Scientist: The target is a peptidylprolyl isomerase from Oomycota: MAPPHSPEAEHIELETTKPGDGTNFPKDGDTVRVHYIGKLADGTLFDSSRERGRTFEFLARVGAGQVIRGWDDGIKRMSKGQIARLALPPSFAYGEHGYPPIIPQHATLYFEIELLTYYTPPPRN

The starting minibinder is: GIRFRKMPNGGLQIIEDDVMFGSMIRKGKLTFSLRSKDNKELLAITFPLTKKQVEKIYEILDSMDNEELKKLAEKLAEIMKELAKKLNQ

Computed backbone of the complex, before any changes:
Amino acid sequence: MAPPHSPEAEHIELETTKPGDGTNFPKDGDTVRVHYIGKLADGTLFDSSRERGRTFEFLARVGAGQVIRGWDDGIKRMSKGQIARLALPPSFAYGEHGYPPIIPQHATLYFEIELLTYYTPPPRN
Amino acid sequence: GIRFRKMPNGGLQIIEDDVMFGSMIRKGKLTFSLRSKDNKELLAITFPLTKKQVEKIYEILDSMDNEELKKLAEKLAEIMKELAKKLNQ
């Protein structure tokens, strides 16, 4: 298995492991459904939707704050059905403070994310 | 100021100048944690949960928007700070 690249500040790294359909990309405001596995640099598993046996849905909107910044950026670069490995530097994750005891300070996070589906919710009147 | 963050697994975090509050549901337990900026544990409270209780908590959290979640996390952080002050003086 190739190691994730050491991220430079200001950018996420995204590597496709299974291609998506190449045409159906989530847009700002879409609800997205994924499976994911999250690991620290030492390989420690800190979160997994697959272990919980449930998919995760979130609103992919700039400023919505439902997910860490690196997910918002990464998911919009993925098409439906894609599996990708993401390396998120701390500025795209939990930063200098982390989320102890699970996420250390200044942690780069490594995710494998599968984009299962997405939809544009209807506007509310 | 105060910074609010959340994890996909429903965890809530409040970061202040000197302390960090965090909540976490993992392996059937809900933990509230207060830590100093140098990562020393000031107080932790753990509630064991049944599978049904975990599912219900996620339903409740899913019904809340980001501002409601932030207010909940701030309230929990304040309670934890007050308890830590009283217990550790």
């Amino acid at each position: 298995m190739a190691p994730p690249h050491s991220p430079e500040a200001e950018h996420i790294e995204l590597e496709t492991t299974k291609p998506g359909d190449g045409t159906n990309f989530p847009k700002d405001g879409d609800t997205v459904r994924v499976h994911y596995i999250g690991k620290l640099a030492d390989g420690t598993l800190f979160d997994s939707s697959r272990e919980r046996g449930r998919t995760f849905e979130f609103l992919a909107r700039v400023g919505a704050g439902q997910v860490i910044r690196g997910w918002d950026d990464g998911i919009k670069r993925m098409s439906k059905g894609q599996i990708a490995r993401l390396a998120l530097p701390p500025s795209f994750a939990y930063g200098e403070h982390g989320y102890p005891p699970i996420i250390p300070q200044h942690a780069t996070l490594y995710f494998e994310i599968e984009l299962l589906t997405y939809y544009t919710p209807p506007p509310r009147n | 100021g105060i910074r609010f963050r959340k994890m996909p697994n429903g965890g809530l975090q409040i970061i202040e100048d000197d302390v960090m509050f965090g909540s976490m549901i993992r392996k059937g337990k809900l933990t509230f944690s207060l830590r100093s900026k140098d990562n020393k544990e000031l107080l932790a409270i753990t509630f064991p949960l049944t599978k049904k209780q975990v599912e219900k908590i996620y339903e409740i959290l899913d019904s809340m928007d980001n501002e409601e979640l932030k207010k909940l996390a701030e309230k929990l952080a304040e309670i934890m700070k007050e308890l830590a002050k009283k217990l550790n003086q």

Colleague: All structures and binding outcomes here are computed predictions, not measurements.

Scientist: The first candidate is M20V+R35Y. Binder M20, on strand 3, rests against target H97 and P100, and binder R35, on strand 4, against P100. Does it outperform the starting design?

Colleague: Yes, by a wide predicted margin, and it becomes the parent. V20 keeps the H97 contact, while Y35 lies against target P100 and P101. Aromatic rings stack well on prolines, which may explain the gain, though this candidate alone cannot separate the changes.

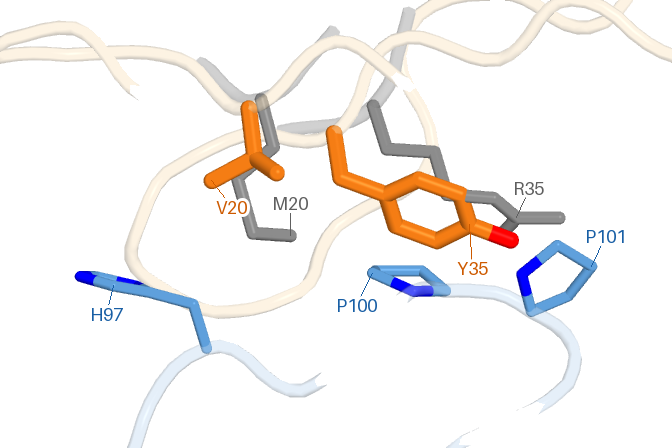
M20V+R35Y near target H97, P100 and P101, with old side chains gray, new ones orange and target residues blue. The close-ups each come from a single predicted structure, whose polar contacts are dashed; some don't hold up in repeat predictions, and the text doesn't count them.

Scientist: Binder Q13, on strand 2, hydrogen-bonds to the target's G98 backbone and leans on Y99. Tell me what Q13M does to affinity.

Colleague: It sharply lowers predicted affinity, and no reliable binding arrangement emerges. Methionine is similar in length but lacks glutamine's amide, so the missing hydrogen bond is a likely cause.

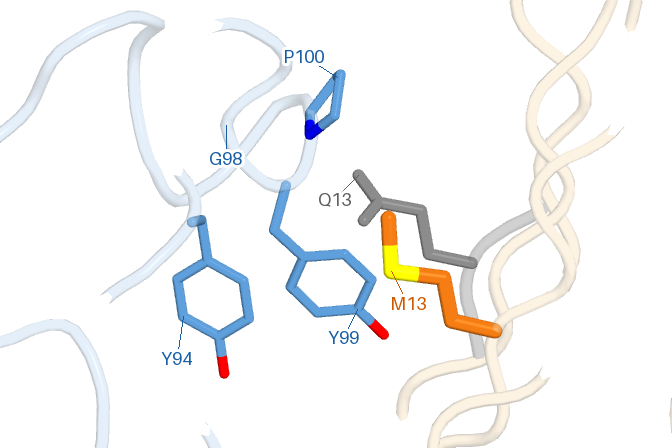
Q13M with target Y94, G98, Y99 and P100.

Scientist: Binder R26, on strand 3, hydrogen-bonds to the backbone of target L45. Does R26E favour binding or disfavour it?

Colleague: It strongly disfavours modelled binding. E26 only grazes target I102, and binder K37 loses contact with target H97. Arginine presumably donates to a backbone carbonyl, which a negatively charged glutamate cannot do.

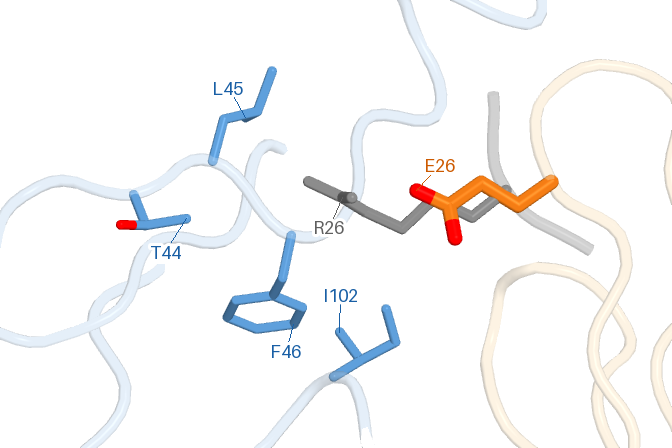
R26E with target L45, F46 and I102.

Scientist: Binder S23, also on strand 3, hydrogen-bonds through its backbone to target Y99. How does S23W compare with the parent?

Colleague: It is expected to fall far short. The complex is too uncertain to assign contacts, but tryptophan's bulk may keep the strand from approaching closely enough for that backbone bond.

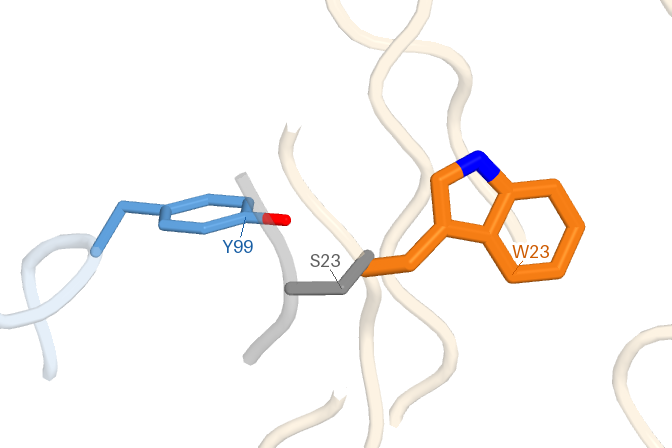
S23W with target Y99.

Scientist: What does Q13I do to affinity? It replaces the binder glutamine that meets target G98 and Y99.

Colleague: Computed affinity drops steeply, and the binder has no dependable placement. Isoleucine's branched hydrocarbon side chain cannot hydrogen-bond, which again suggests that the amide matters.

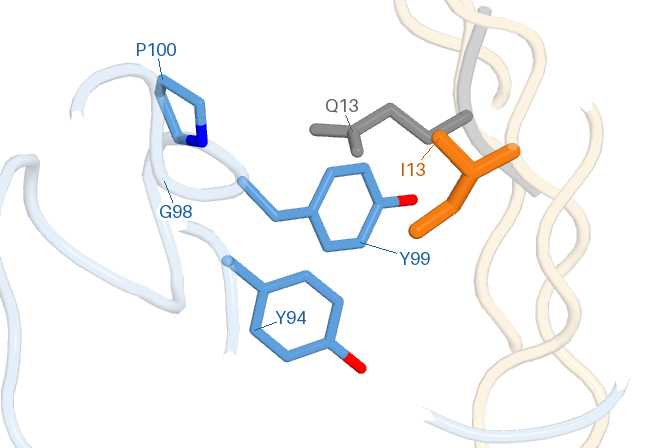
Q13I with target Y94, G98, Y99 and P100.

Scientist: Binder G22, on strand 3, only brushes target Y99. Does G22Y outperform the parent?

Colleague: No, it is predicted to underperform badly. Y22 hydrogen-bonds to the target's G98 backbone and touches Y99 and P100, while binder N66 gains a hydrogen bond and packing with target Q66. However, binder R5 loses its bond to the target's Y94 backbone, and binder Q13 comes off Y99. The added ring seems to displace interactions worth more than those it brings.

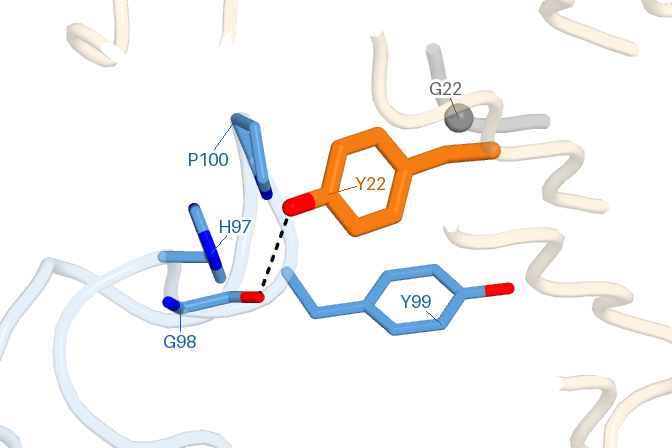
G22Y with target H97, G98, Y99 and P100.

Scientist: Binder R5, on strand 1, rests on target Y94 and hydrogen-bonds to the Y94 and G98 backbones. Binder Y35 covers target P100 and P101. Tell me what R5K+Y35E does to affinity.

Colleague: It greatly lowers predicted affinity, and neither new residue can be placed reliably. Lysine may not bridge the backbone sites as arginine does, and glutamate offers the prolines no ring. Either change, or both, could be responsible.

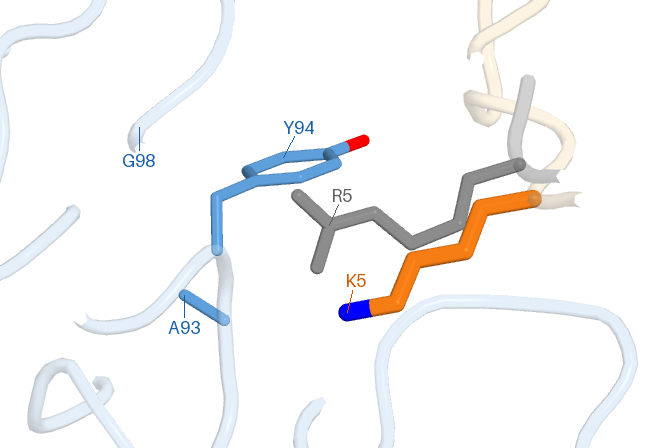
R5K with target A93, Y94 and G98.

Scientist: Binder I14, on strand 2, has no consistent contact with the target. Does I14S favour binding or disfavour it?

Colleague: Neither, it seems: predicted binding is about the same, and the parent keeps I14. Serine makes no lasting contact either, so this side chain probably contributes little to the interface.

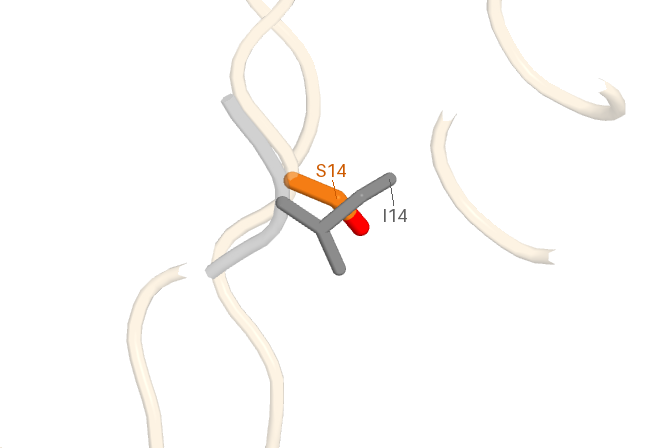
I14S, with no target residue close enough to draw.

Scientist: Evaluate Y35R against the parent. It restores the binder's original arginine where tyrosine lies on target P100 and P101.

Colleague: It probably underperforms, with a large computed loss. R35 touches P100 but not P101. Because binder V20 stays in place, this isolates the value of the tyrosine, whose flat ring likely suits the adjacent prolines better.

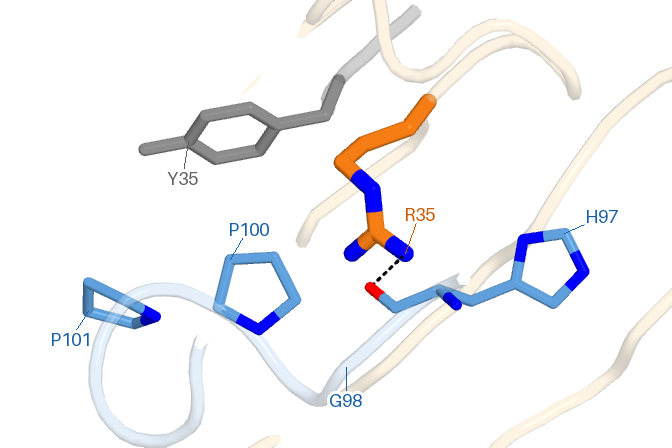
Y35R with target H97, G98, P100 and P101.

Scientist: Binder P8, in the loop after strand 1, nestles against target Y36, F56 and W71. What does P8V do to affinity?

Colleague: It lowers modelled affinity. V8 keeps Y36 and W71 but misses F56, and new contacts between binder N66 and target Q66 do not compensate. Proline probably fits this aromatic pocket better while also stiffening the loop.

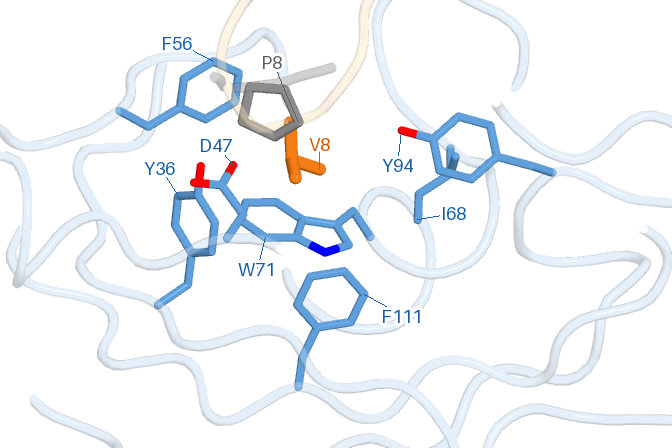
P8V with target Y36, F56 and W71.

Scientist: Binder R3, on strand 1, hydrogen-bonds to target H97 in the starting design but has no stable target contact in the parent. Does R3E outperform the parent?

Colleague: Yes, it is predicted to bind better and becomes the new parent. E3 has no stable contact either, so contacts do not explain the gain. A longer-range effect of reversing the charge is one possibility.

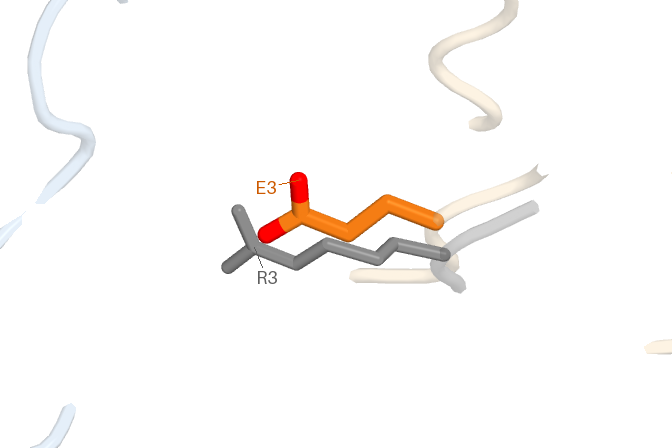
R3E, with no target residue close enough to draw.

Scientist: Tell me what P8L does to affinity, replacing the binder proline that sits among target Y36, F56 and W71.

Colleague: It lowers predicted affinity a great deal. L8 keeps those partners and also reaches target V67 and F111. Yet binder K6 loses its backbone bond to target Y94, and binder M7 and V20 lose their packing against target F46 and P100, respectively. The larger side chain may fill the pocket at the cost of shifting the surrounding interface.

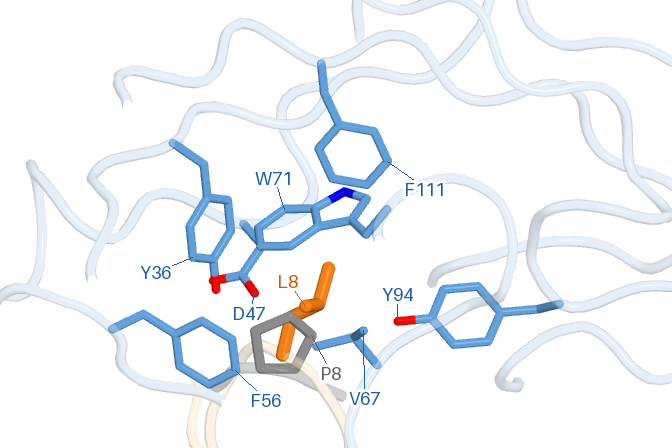
P8L with target Y36, F56, V67, W71 and F111.

Scientist: Binder N39, in a loop, just skims target P100 and Q105. Does N39K favour binding or disfavour it?

Colleague: It disfavours computed binding. K39 settles against Q105, and binder N9 gains a backbone hydrogen bond to target D47. But binder V20 leaves target P100, binder Y35 leaves target P101, and binder K37 loses its backbone bond to Q105. Accommodating the longer lysine seems to loosen the hold on this target loop.

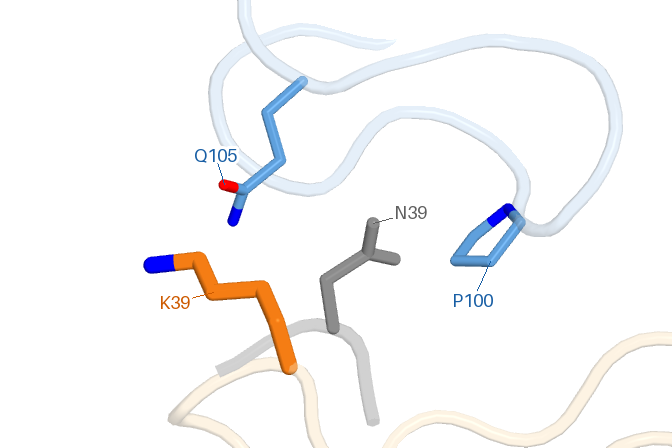
N39K with target P100 and Q105.

Scientist: How does Q13V compare with the parent, where the binder's glutamine bonds to the target's G98 backbone and touches Y99?

Colleague: It is expected to do far worse, and no trustworthy bound arrangement appears. Methionine, isoleucine and valine differ in shape but fare alike, suggesting that hydrophobic packing cannot replace this hydrogen bond.

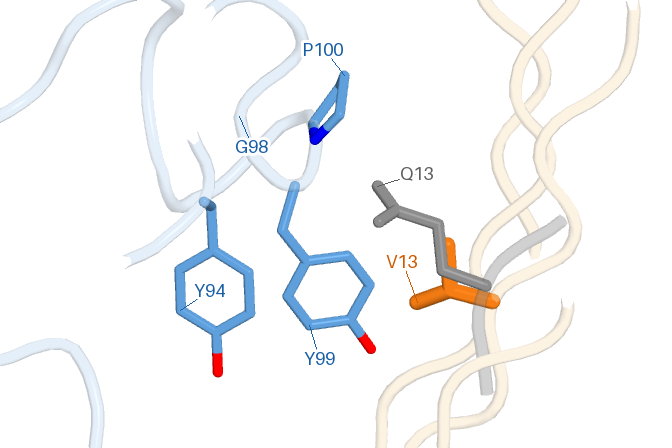
Q13V with target Y94, G98, Y99 and P100.

Scientist: Binder K6, on strand 1, lies against target Q66 and bonds through its backbone to Y94. Binder R26 bonds to the target's L45 backbone. What does K6L+R26K do to affinity?

Colleague: Predicted affinity falls sharply. L6 has only glancing contact with target Q66 and V67, as does K26 with target L45, F46 and I102. Binder R5 also loses its bond to target G98, and binder V20 its contact with target P100. Leucine may suit the polar Q66 poorly, and lysine may lack arginine's reach, but their effects cannot be separated.

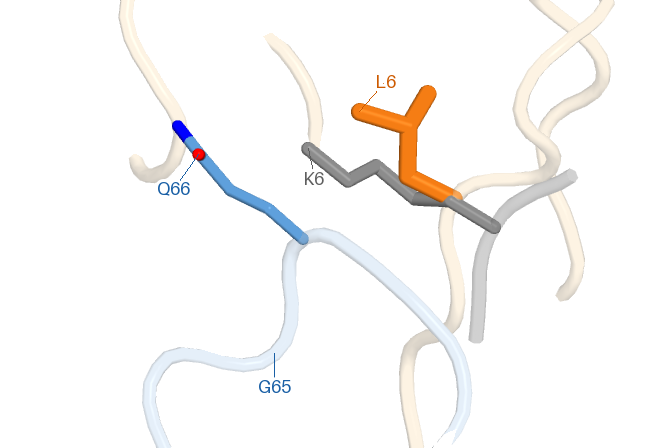
K6L with target G65 and Q66.

Scientist: Binder K40 sits in a loop without persistent target contact. Does K40E outperform the parent?

Colleague: Yes, modelled binding improves, and this candidate becomes the parent. E40 makes no persistent contact either. Binder N9 gains a backbone bond to target D47, while binder K37 comes off target H97. That N9 bond also appears with N39K, so contacts offer no clear explanation. As with R3E, reduced positive charge may help.

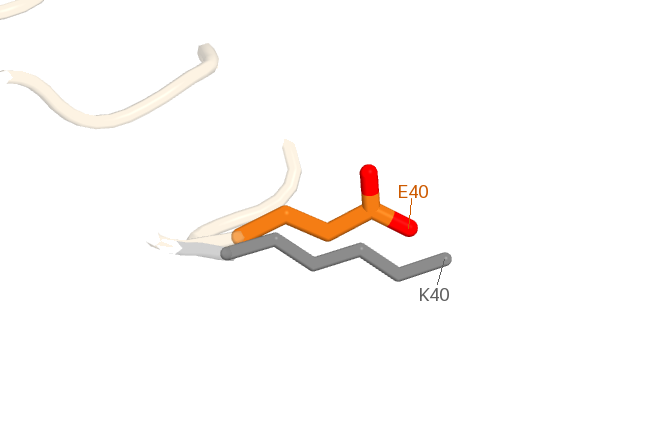
K40E, with no target residue close enough to draw.

Scientist: Tell me what R5I does to affinity, given that the binder's arginine rests on target Y94 and bridges the Y94 and G98 backbones.

Colleague: It severely lowers computed affinity, so R5 stays. I5 still touches Y94 but makes neither hydrogen bond. Binder K6, M7 and N9 lose interactions with target Y94, I103 and D47, respectively, although binder K37 regains target H97. The arginine's bonds probably position this whole stretch of the binder.

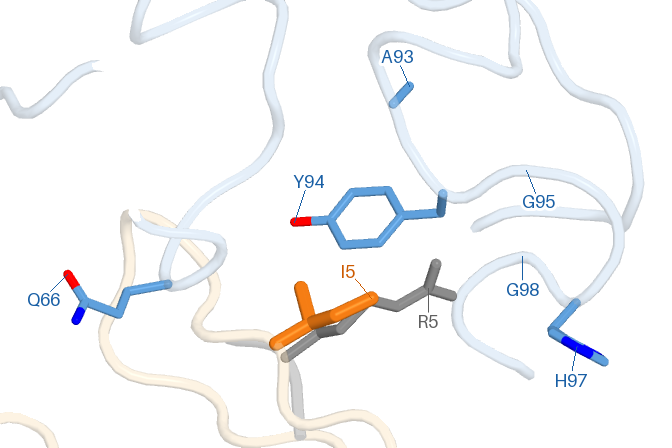
R5I with target Y94, G95, H97 and G98.

Scientist: Which design comes out best overall?

Colleague: The one carrying R3E+M20V+R35Y+K40E. It is predicted to bind far better than the start, with a confidently modelled interface: GIEFRKMPNGGLQIIEDDVVFGSMIRKGKLTFSLYSKDNEELLAITFPLTKKQVEKIYEILDSMDNEELKKLAEKLAEIMKELAKKLNQ

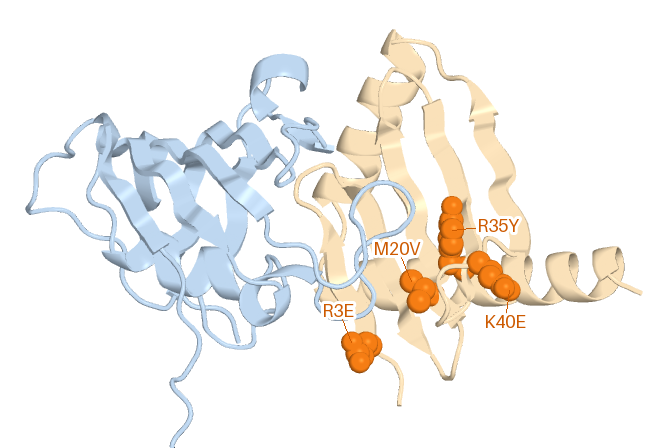
The final complex, with the target pale blue, the binder pale orange and side chains that differ from the start as orange spheres.

Scientist: What does this target want from a binder?

Colleague: The predictions favour side chains that hydrogen-bond to the target's backbone: binder R5 to Y94 and G98, Q13 to G98, and R26 to L45. They also favour well-fitted rings, with binder P8 in the target's Y36, F56 and W71 pocket and binder Y35 across target P100 and P101. Hydrophobic binder M7, I15, V20 and M24 lie along the target's Y94 to I103 stretch, though their individual contributions are not isolated. Glutamate is preferred at binder positions 3 and 40, for uncertain reasons.

On the binder, the predictions disfavour hydrophobic replacements at 5 and 13, an acid at 26, large aromatics at 22 and 23, valine or leucine at 8, and lysine at 39. G22Y, P8L and N39K share a lesson: a side chain can add contacts of its own and still weaken predicted binding, apparently by disturbing those already in place.